# Antibody substitutions against a Deinococcus DUF4377 domain-containing protein

Target sequence: MRLLLVAAALLFSGCAQFGAPEQLTLRTSSTLSECRGWAPKPRQCYGVYRMPENTLYSTFFKEELQGFTFEEGYEYTLLVRVDRISNPPADAPDRTYTLVRVLDKYRVREVKR

Starting antibody Fv: VH: QVQLQESGPGLVAPSQSLSITCTVSGFPLRSYNFNWVRQPPGKGLEWLGMILSSGWTIYNSALKSRLSISKDNSKSQVFLKMNSLHTDDTARYYCAREDNFTSEYWGQGTTVTVSS VL: DIVLTQSPASLSASVGETVTITCRASGNVFDLLAWYQQKQGKSPQLLVYYASKLADGVPSRFSGSGSGTQYSLKINSLQPDDFGSYYCQHSLQYQTFGGGTKLEIK

The predicted pose of the binder on its target:
């Protein structure tokens, strides 16, 4: 019942953005951390948050978002295309991410003592 | 009553610099992105660059070494500077506010003639 | 940088005709494509944004369509006020305009 209402509300909201939910607005963290994700060993990752709700969407390896070069010390707002992979291998990603446009970029000033 | 108005030097000698000011009214400048566009006489539109609400700038790759875009939120002004002018830089220069990934509100433009 | 190729570069038509202008992109622009009209001596005016959405106040005889790398502007039932130049533009990070289409009265 609640899932159907949420889906219906999203469909109404999505009409103004055009087409399938294949594009997302994501905000990035400003720092890298270690994560494993789909990799056999730890790699450098940054957090990504779905906007406008600002909810954690995923963590990306540095190279995971095609066409985007992450710079530590900046927070980004990005428009991203999501493409699903048909019949992905087991223990492999089921989608790819491509940068459509950097919507904003803010320097985050952090001073350590 | 969104308004934008460009003000520039009119006539400039080659090798000098031009500076154009875009003054806006009817909205807070800090909340929006701005494009600069030029049009040589009898020719098409050429995008020069953009300044985002955050102050981050993006430039046309062919002109990047000669362009500088800046703004002053408190004065509601966006600035374009172009160095090392050539006669090919003769054009009408526009500023425009970006809405929905497009330039919806344009100034009247200001003509800059580069001639000895 | 993505290159936009507009066709035709110029076009003659009569009042009441329907015309179509095309814009081909050298790469996917993800529907971030706009159409502008420019009348002689005036600033450009937005007609279409996000490939197919009409800007406020634009008559419904204008329509945009397309996706990926292929886009079109259609003008049904041309009016005298529709003659002028038309430009497509993509709004990816490094934006570019098409070369323009001059629409002249036959």
């Amino acid at each position: 019942m609640r899932l159907l209402l949420v889906a219906a509300a999203l469909l109404f909201s999505g009409c103004a953005q055009f087409g399938a939910p294949e594009q997302l607005t994501l905000r990035t963290s400003s720092t890298l951390s270690e994560c494993r994700g789909w990799a056999p060993k730890p790699r450098q990752c940054y957090g990504v948050y779905r906007m406008p709700e600002n909810t954690l969407y995923s963590t990306f390896f540095k190279e995971e978002l095609q066409g985007f070069t992450f710079e530590e010390g900046y927070e980004y707002t990005l428009l991203v295309r999501v493409d699903r992979i048909s019949n992905p291998p087991a223990d492999a990603p089921d989608r790819t991410y491509t940068l459509v446009r950097v919507l904003d970029k803010y320097r985050v000033r952090e001073v350590k003592r | 009553q969104v308004q934008l108005q460009e003000s520039g030097p009119g006539l400039v000698a080659p090798s000098q610099s031009l500076s154009i000011t875009c003054t806006v009214s009817g909205f807070p400048l800090r909340s929006y992105n701005f494009n600069w566009v030029r049009q040589p006489p009898g020719k098409g539109l050429e995008w020069l660059g953009m300044i985002l609400s955050s102050g981050w700038t993006i430039y046309n790759s062919a002109l990047k070494s000669r362009l500088s875009i800046s703004k002053d939120n408190s004065k509601s002004q966006v600035f374009l500077k172009m160095n090392s002018l050539h006669t090919d830089d003769t054009a009408r220069y526009y500023c425009a506010r970006e809405d929905n990934f497009t330039s919806e509100y344009w100034g009247q433009g200001t003509t800059v003639t580069v001639s000895s | 940088d993505i290159v936009l190729t507009q066709s035709p570069a110029s076009l003659s038509a009569s009042v009441g005709e329907t015309v179509t202008i095309t814009c081909r992109a050298s790469g996917n622009v993800f529907d971030l494509l706009a159409w502008y009209q420019q009348k002689q001596g005036k600033s450009p005016q937005l007609l279409v944004y996000y490939a197919s959405k009409l800007a406020d106040g634009v008559p419904s005889r204008f329509s945009g369509s397309g996706s990926g790398t292929q886009y079109s502007l259609k003008i049904n039932s041309l009016q005298p006020d529709d003659f002028g130049s038309y430009y497509c533009q993509h709004s990816l990070q490094y934006q570019t305009f098409g070369g323009g289409t001059k629409l002249e009265i036959k």

The target is a DUF4377 domain-containing protein from Deinococcus, possibly one domain of it. The site lies on β-strands, mainly from Val100 to Tyr106, together with nearby residues such as Arg81. All structures and binding outcomes here come from computational prediction, not measurement.

Antibody residues carry H: or L: for the heavy or light chain and are numbered sequentially along each chain. Unprefixed residues belong to the target. Each step alters the reference, the best design so far, and is compared with it.

## Step 1: H:Trp56 to Ser

H:Trp56, in CDR-H2, rests against Lys105. The predicted affinity of the Ser variant comes out far behind the reference. No reliable complex emerges, probably because serine cannot replace the broad indole surface that covers the lysine.

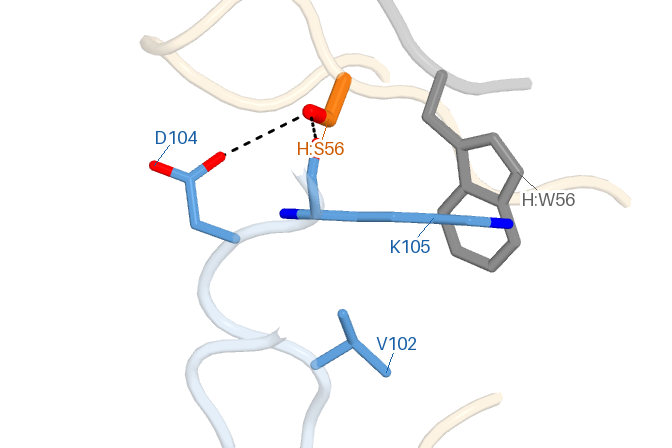
H:Trp56 to Ser beside Val102, Asp104 and Lys105, with the old side chain gray, the new one orange and target residues blue. Dashes in these pictures mark polar contacts in a single prediction; some don't hold up in repeat predictions, and the text doesn't count them.

## Step 2: H:Asn33 to Asp

H:Asn33, in CDR-H1, grazes Arg101. In the prediction, Asp hurts binding severely, and the antibody's placement becomes uncertain. An acid near arginine looks attractive, so the contacts do not explain this; the position may tolerate charge poorly.

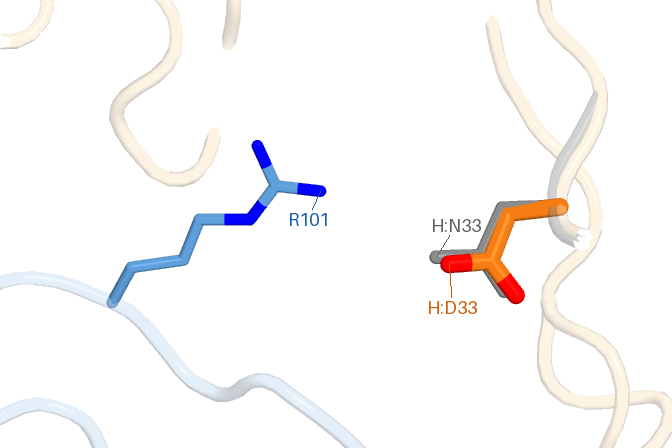
H:Asn33 to Asp near Arg101.

## Step 3: L:Tyr50 to Phe

L:Tyr50, in CDR-L2, has no persistent contact with the target. Phe is predicted to be roughly affinity-neutral. It makes no lasting contact either, suggesting that the hydroxyl contributes little here. The reference keeps Tyr.

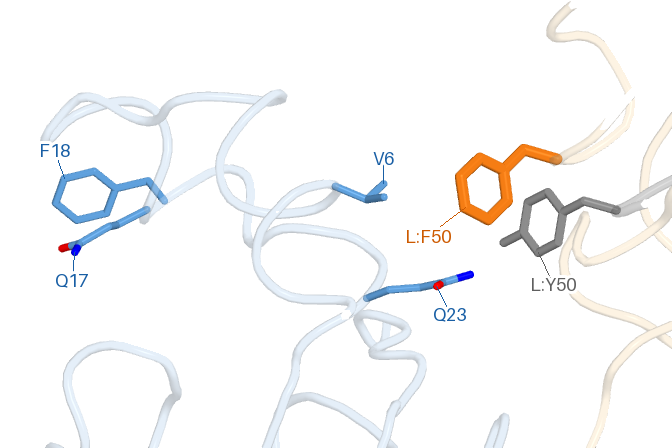
L:Tyr50 to Phe with Gln17, Phe18 and Gln23.

## Step 4: L:Phe30 to Tyr

L:Phe30, in CDR-L1, lies against Arg81 and Val100. With Tyr, the modelled interaction is essentially unaffected. Both contacts persist, so the shared aromatic ring probably does the work. Phe stays.

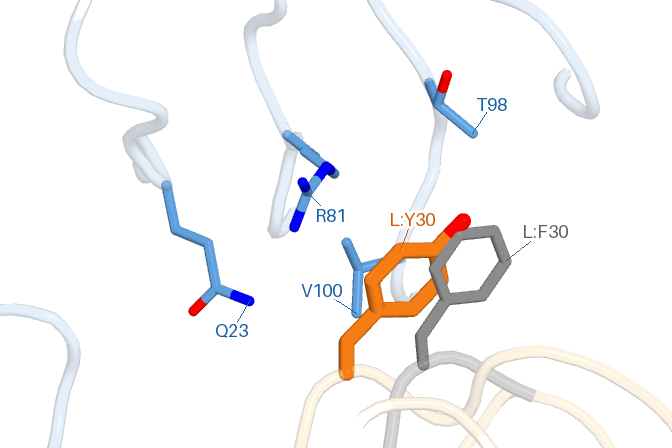
L:Phe30 to Tyr beside Arg81 and Val100.

## Step 5: L:Ser52 to Asp

L:Ser52, in CDR-L2, does not consistently reach the target. On this prediction, Asp makes binding scarcely different. The added charge finds no steady partner and is not retained.

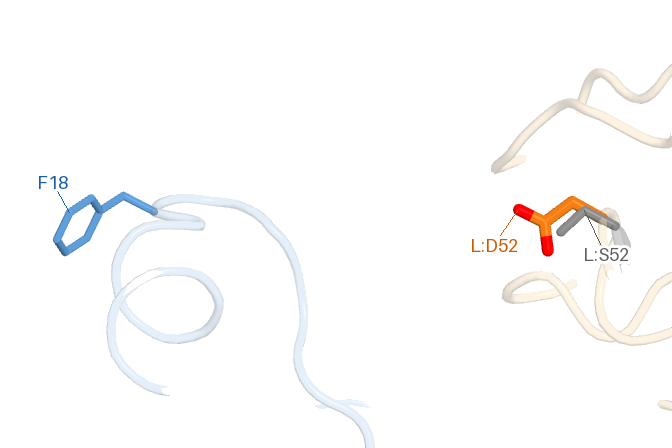
L:Ser52 to Asp with Phe18.

## Step 6: L:Leu32 to Gln

L:Leu32, in CDR-L1, lightly contacts Leu79 and Val100. Were it to become Gln, the expected result would be a large loss of binding. The model finds no dependable arrangement. A polar amide likely suits this hydrophobic patch poorly, however light the original contact.

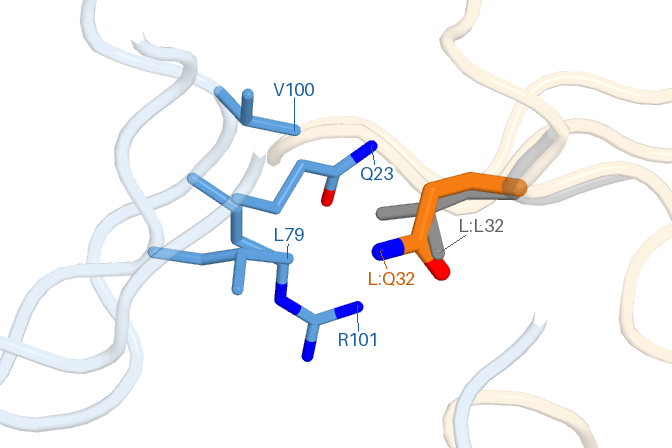
L:Leu32 to Gln near Leu79 and Val100.

## Step 7: L:Lys53 to Ala

L:Lys53, in CDR-L2, forms no stable contact with the target. The computed affinity of the Ala variant comes out about even. Alanine also stays clear, suggesting that neither length nor charge matters much here. The reference is unchanged.

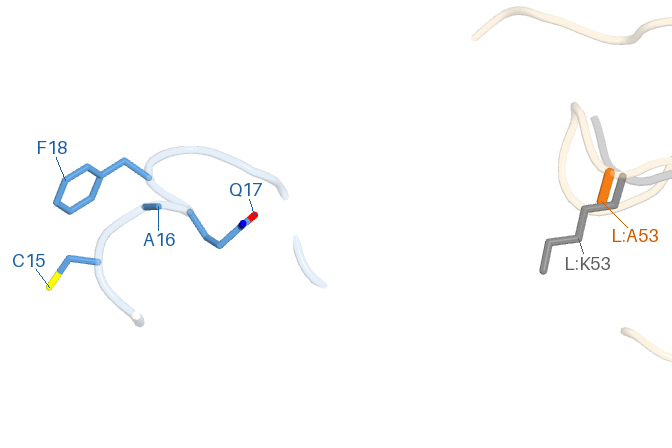
L:Lys53 to Ala with Ala16, Gln17 and Phe18.

## Step 8: L:Ser91 to His

L:Ser91, in CDR-L3, hydrogen-bonds to Arg101 through its own backbone. His is predicted to hurt binding badly, leaving no trustworthy pose. Although histidine has the same backbone, its ring may crowd the space that Arg101 needs.

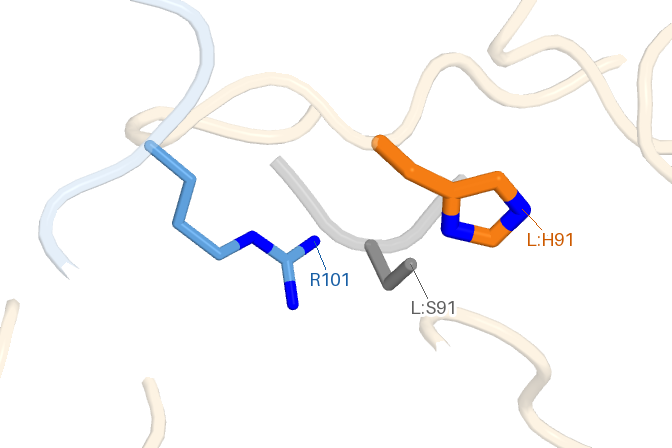
L:Ser91 to His beside Arg101.

## Step 9: H:Ser53 to Pro

H:Ser53, in CDR-H2, hydrogen-bonds to Asp104. Pro is predicted to be affinity-enhancing and enters the reference. It only brushes Asp104 and Tyr106, but neighbouring H:Ser54 gains a backbone hydrogen bond to Asp104. A better-positioned loop may outweigh the lost bond.

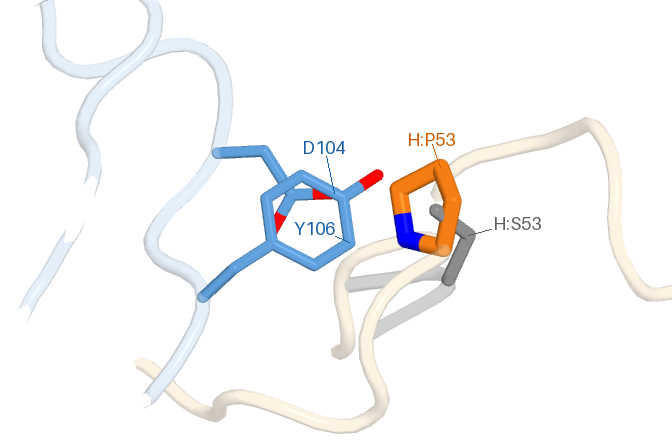
H:Ser53 to Pro beside Asp104 and Tyr106.

## Step 10: H:Thr102 to Ala

H:Thr102, in CDR-H3, lacks any sustained target contact. With Ala, the modelled interaction is favoured, and the substitution is carried forward. Alanine makes no steady contact either, so any benefit is presumably indirect, perhaps through adjacent H:Phe101, which lies against Arg101 and Leu103.

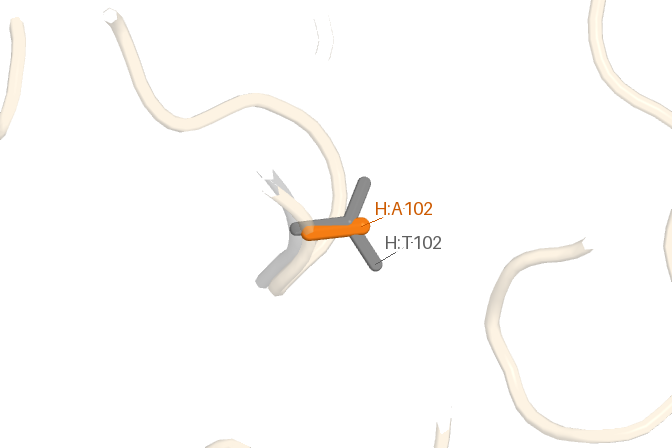
H:Thr102 to Ala, with no target residue close enough to draw.

## Step 11: H:Leu52 to Phe

H:Leu52, in CDR-H2, sits against Asp104. On this prediction, Phe makes binding stronger, and it joins the reference. The ring keeps that contact and also reaches Leu103, plausibly burying more hydrophobic surface along the strand.

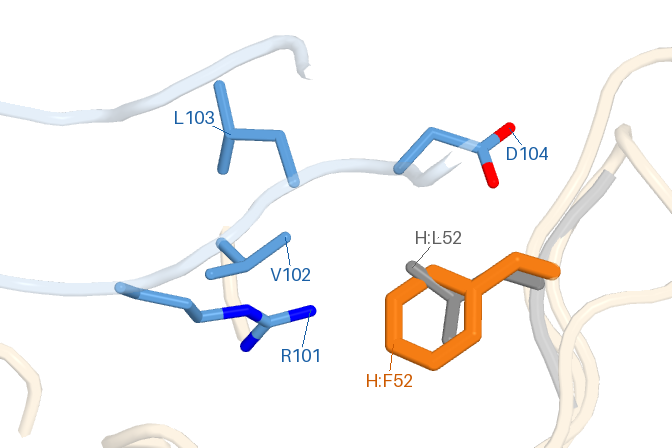
H:Leu52 to Phe beside Leu103 and Asp104.

## Step 12: L:Gln93 to Arg

L:Gln93, in CDR-L3, rests on Val102 and hydrogen-bonds to its backbone. Were it to become Arg, the expected result would be a major loss of binding. No credible complex is obtained. Arginine probably cannot reproduce the amide's fit to the strand, and it brings positive charge near Arg101.

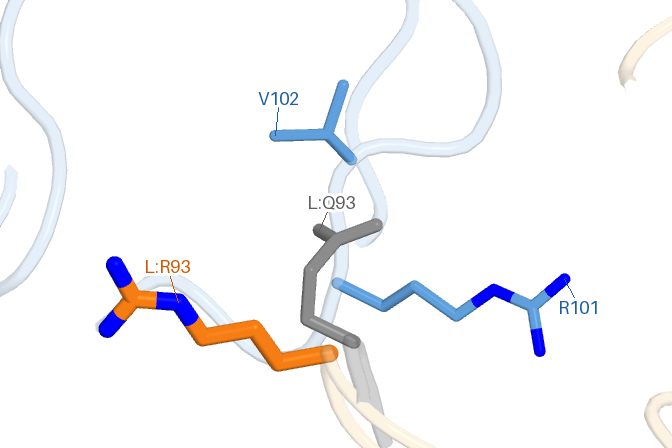
L:Gln93 to Arg near Arg101 and Val102.

## Step 13: H:Ser54 to Asn

H:Ser54, in CDR-H2, hydrogen-bonds to Asp104 through both backbone and side chain, bonds to the Lys105 backbone and leans on Tyr106. The predicted affinity of the Asn variant falls far behind. The antibody adopts a different pose, with H:Asn54 against Asp91 and bonded to it through its own backbone. The larger amide probably does not fit the original network.

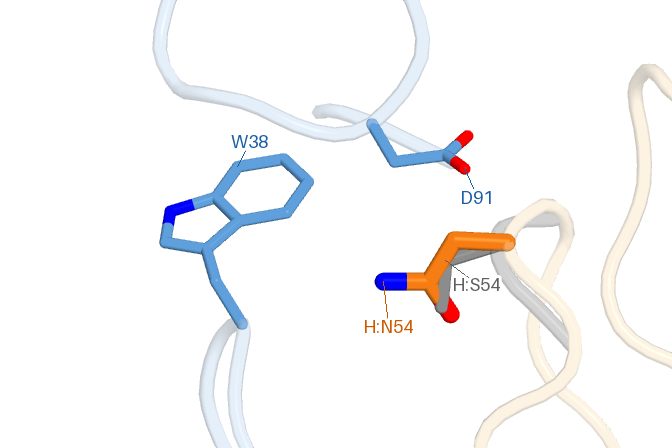
H:Ser54 to Asn with Trp38 and Asp91.

## Step 14: H:Glu98 to Met

H:Glu98, in CDR-H3, forms a salt bridge with Arg101. Met sharply hurts predicted binding, and the pose becomes unreliable. Methionine offers similar length without charge, which points to the carboxylate as the important feature.

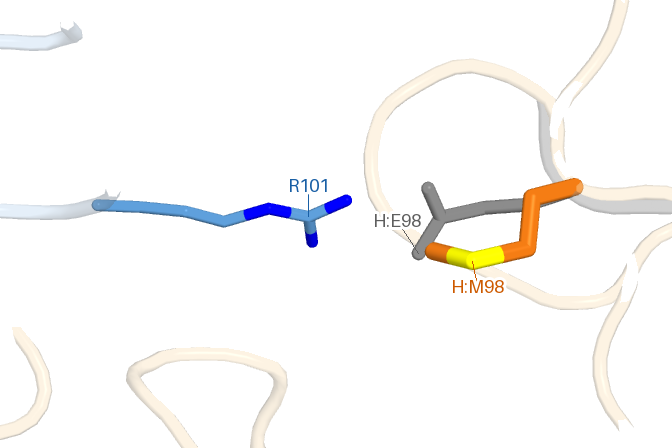
H:Glu98 to Met near Arg101.

## Step 15: L:Phe30 to Tyr

L:Phe30 still lies against Arg81 and Val100 in the updated reference. Tyr is again predicted to be about affinity-neutral. It preserves both contacts, with no apparent benefit from its hydroxyl, and Phe remains.

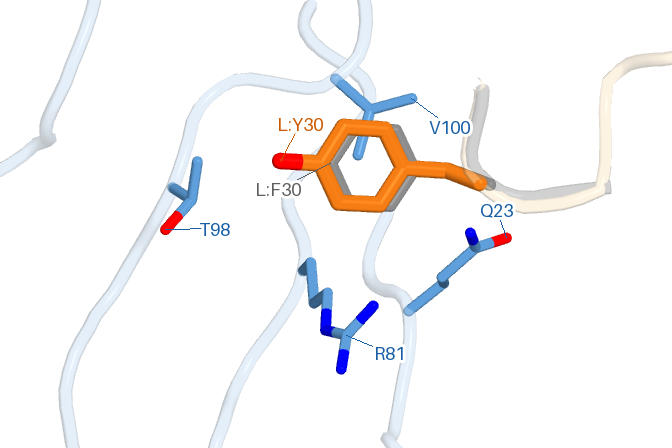
L:Phe30 to Tyr with Arg81, Thr98 and Val100.

## Step 16: H:Met50 to Glu

H:Met50, in CDR-H2, makes marginal contact with Arg101. With Glu, the modelled interaction is largely unaffected, and Met is kept. Glutamate does form a salt bridge to Arg101, but the cost of desolvating another acid, when H:Glu98 already pairs with that arginine, may cancel the gain.

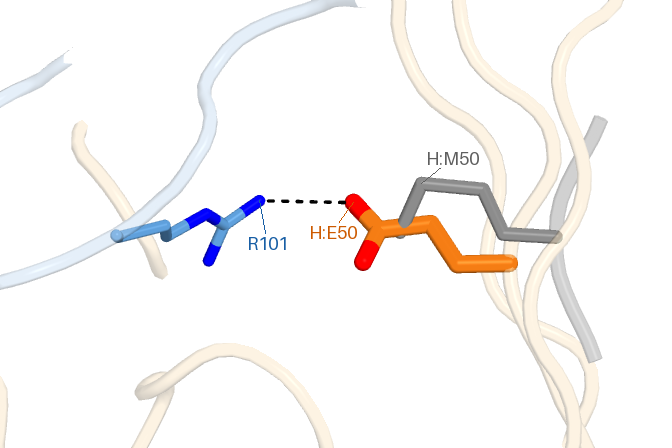
H:Met50 to Glu beside Arg101.

## Step 17: H:Glu98 to Gly

H:Glu98 remains paired with Arg101 in the reference. On this prediction, Gly makes binding much weaker, and no convincing pose results. Glycine may loosen the loop, but the similar outcome with Met suggests that losing the salt bridge is the common cause.

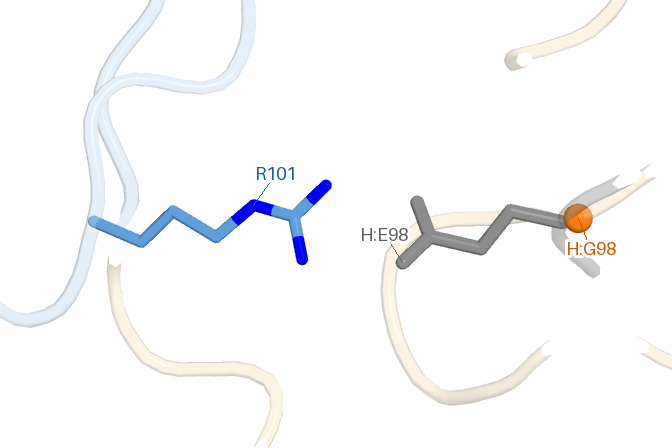
H:Glu98 to Gly near Arg101.

## Step 18: H:Pro53 to Thr

H:Pro53 now just skims Asp104. Were it to become Thr, the expected result would be little change in binding. Threonine hydrogen-bonds to Asp104 and Tyr106, perhaps compensating for the loss of proline's rigidity. Pro is retained.

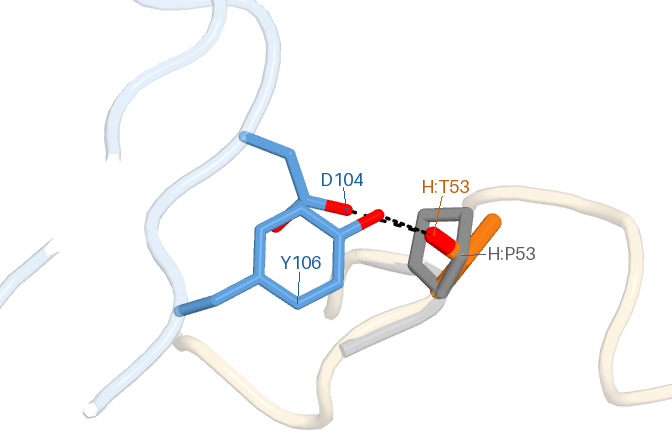
H:Pro53 to Thr beside Asp104 and Tyr106.

## Final design

The best design is the reference from step 11, carrying H:Ser53 to Pro, H:Thr102 to Ala and H:Leu52 to Phe. Its predicted binding is far better than that of the starting antibody, and its interface is modelled with confidence.

Final sequence: VH: QVQLQESGPGLVAPSQSLSITCTVSGFPLRSYNFNWVRQPPGKGLEWLGMIFPSGWTIYNSALKSRLSISKDNSKSQVFLKMNSLHTDDTARYYCAREDNFASEYWGQGTTVTVSS VL: DIVLTQSPASLSASVGETVTITCRASGNVFDLLAWYQQKQGKSPQLLVYYASKLADGVPSRFSGSGSGTQYSLKINSLQPDDFGSYYCQHSLQYQTFGGGTKLEIK

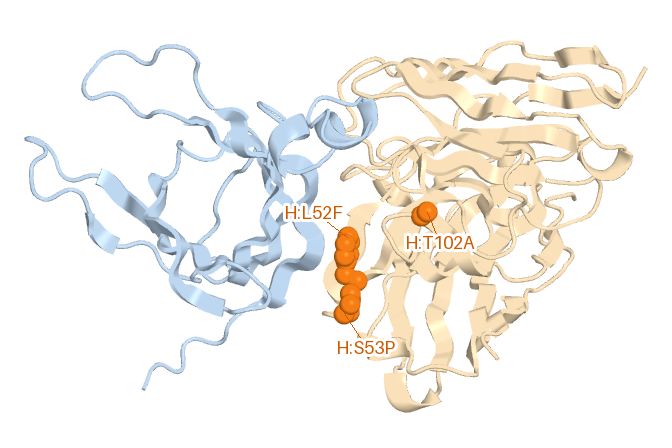
The final complex, with the target pale blue, the antibody pale orange and side chains that differ from the start as orange spheres.

## What the target asks of a binder

The predictions favor a binder that follows the strand from Val100 to Tyr106. Arg101 calls for an acid at H:98 and a small residue at L:91, whose backbone bonds to it. Compact H:Ser54 engages Asp104 and the Lys105 backbone, while L:Gln93 bonds to the Val102 backbone. Pro and Thr perform comparably at H:53, and Ala is preferred to Thr at H:102.

Aromatic and nonpolar side chains supply the packing. H:Phe52 covers Leu103 and Asp104, H:Trp56 spans Val102, Asp104 and Lys105, and H:Phe101, never varied, meets Leu79, Arg101 and Leu103. Val100 is served by L:Leu32 and by either Phe or Tyr at L:30. The CDR-L2 substitutions make little difference, although L:Tyr50 hydrogen-bonds to Gln23 in the final model.

The predictions argue against shrinking H:Trp56, making L:Leu32 polar, removing the charge of H:Glu98, enlarging H:Ser54 or L:Ser91, and placing Arg at L:93. Further acids around Arg101 bring no predicted benefit: Glu at H:50 is merely tolerated, and Asp at H:33 is strongly disfavoured.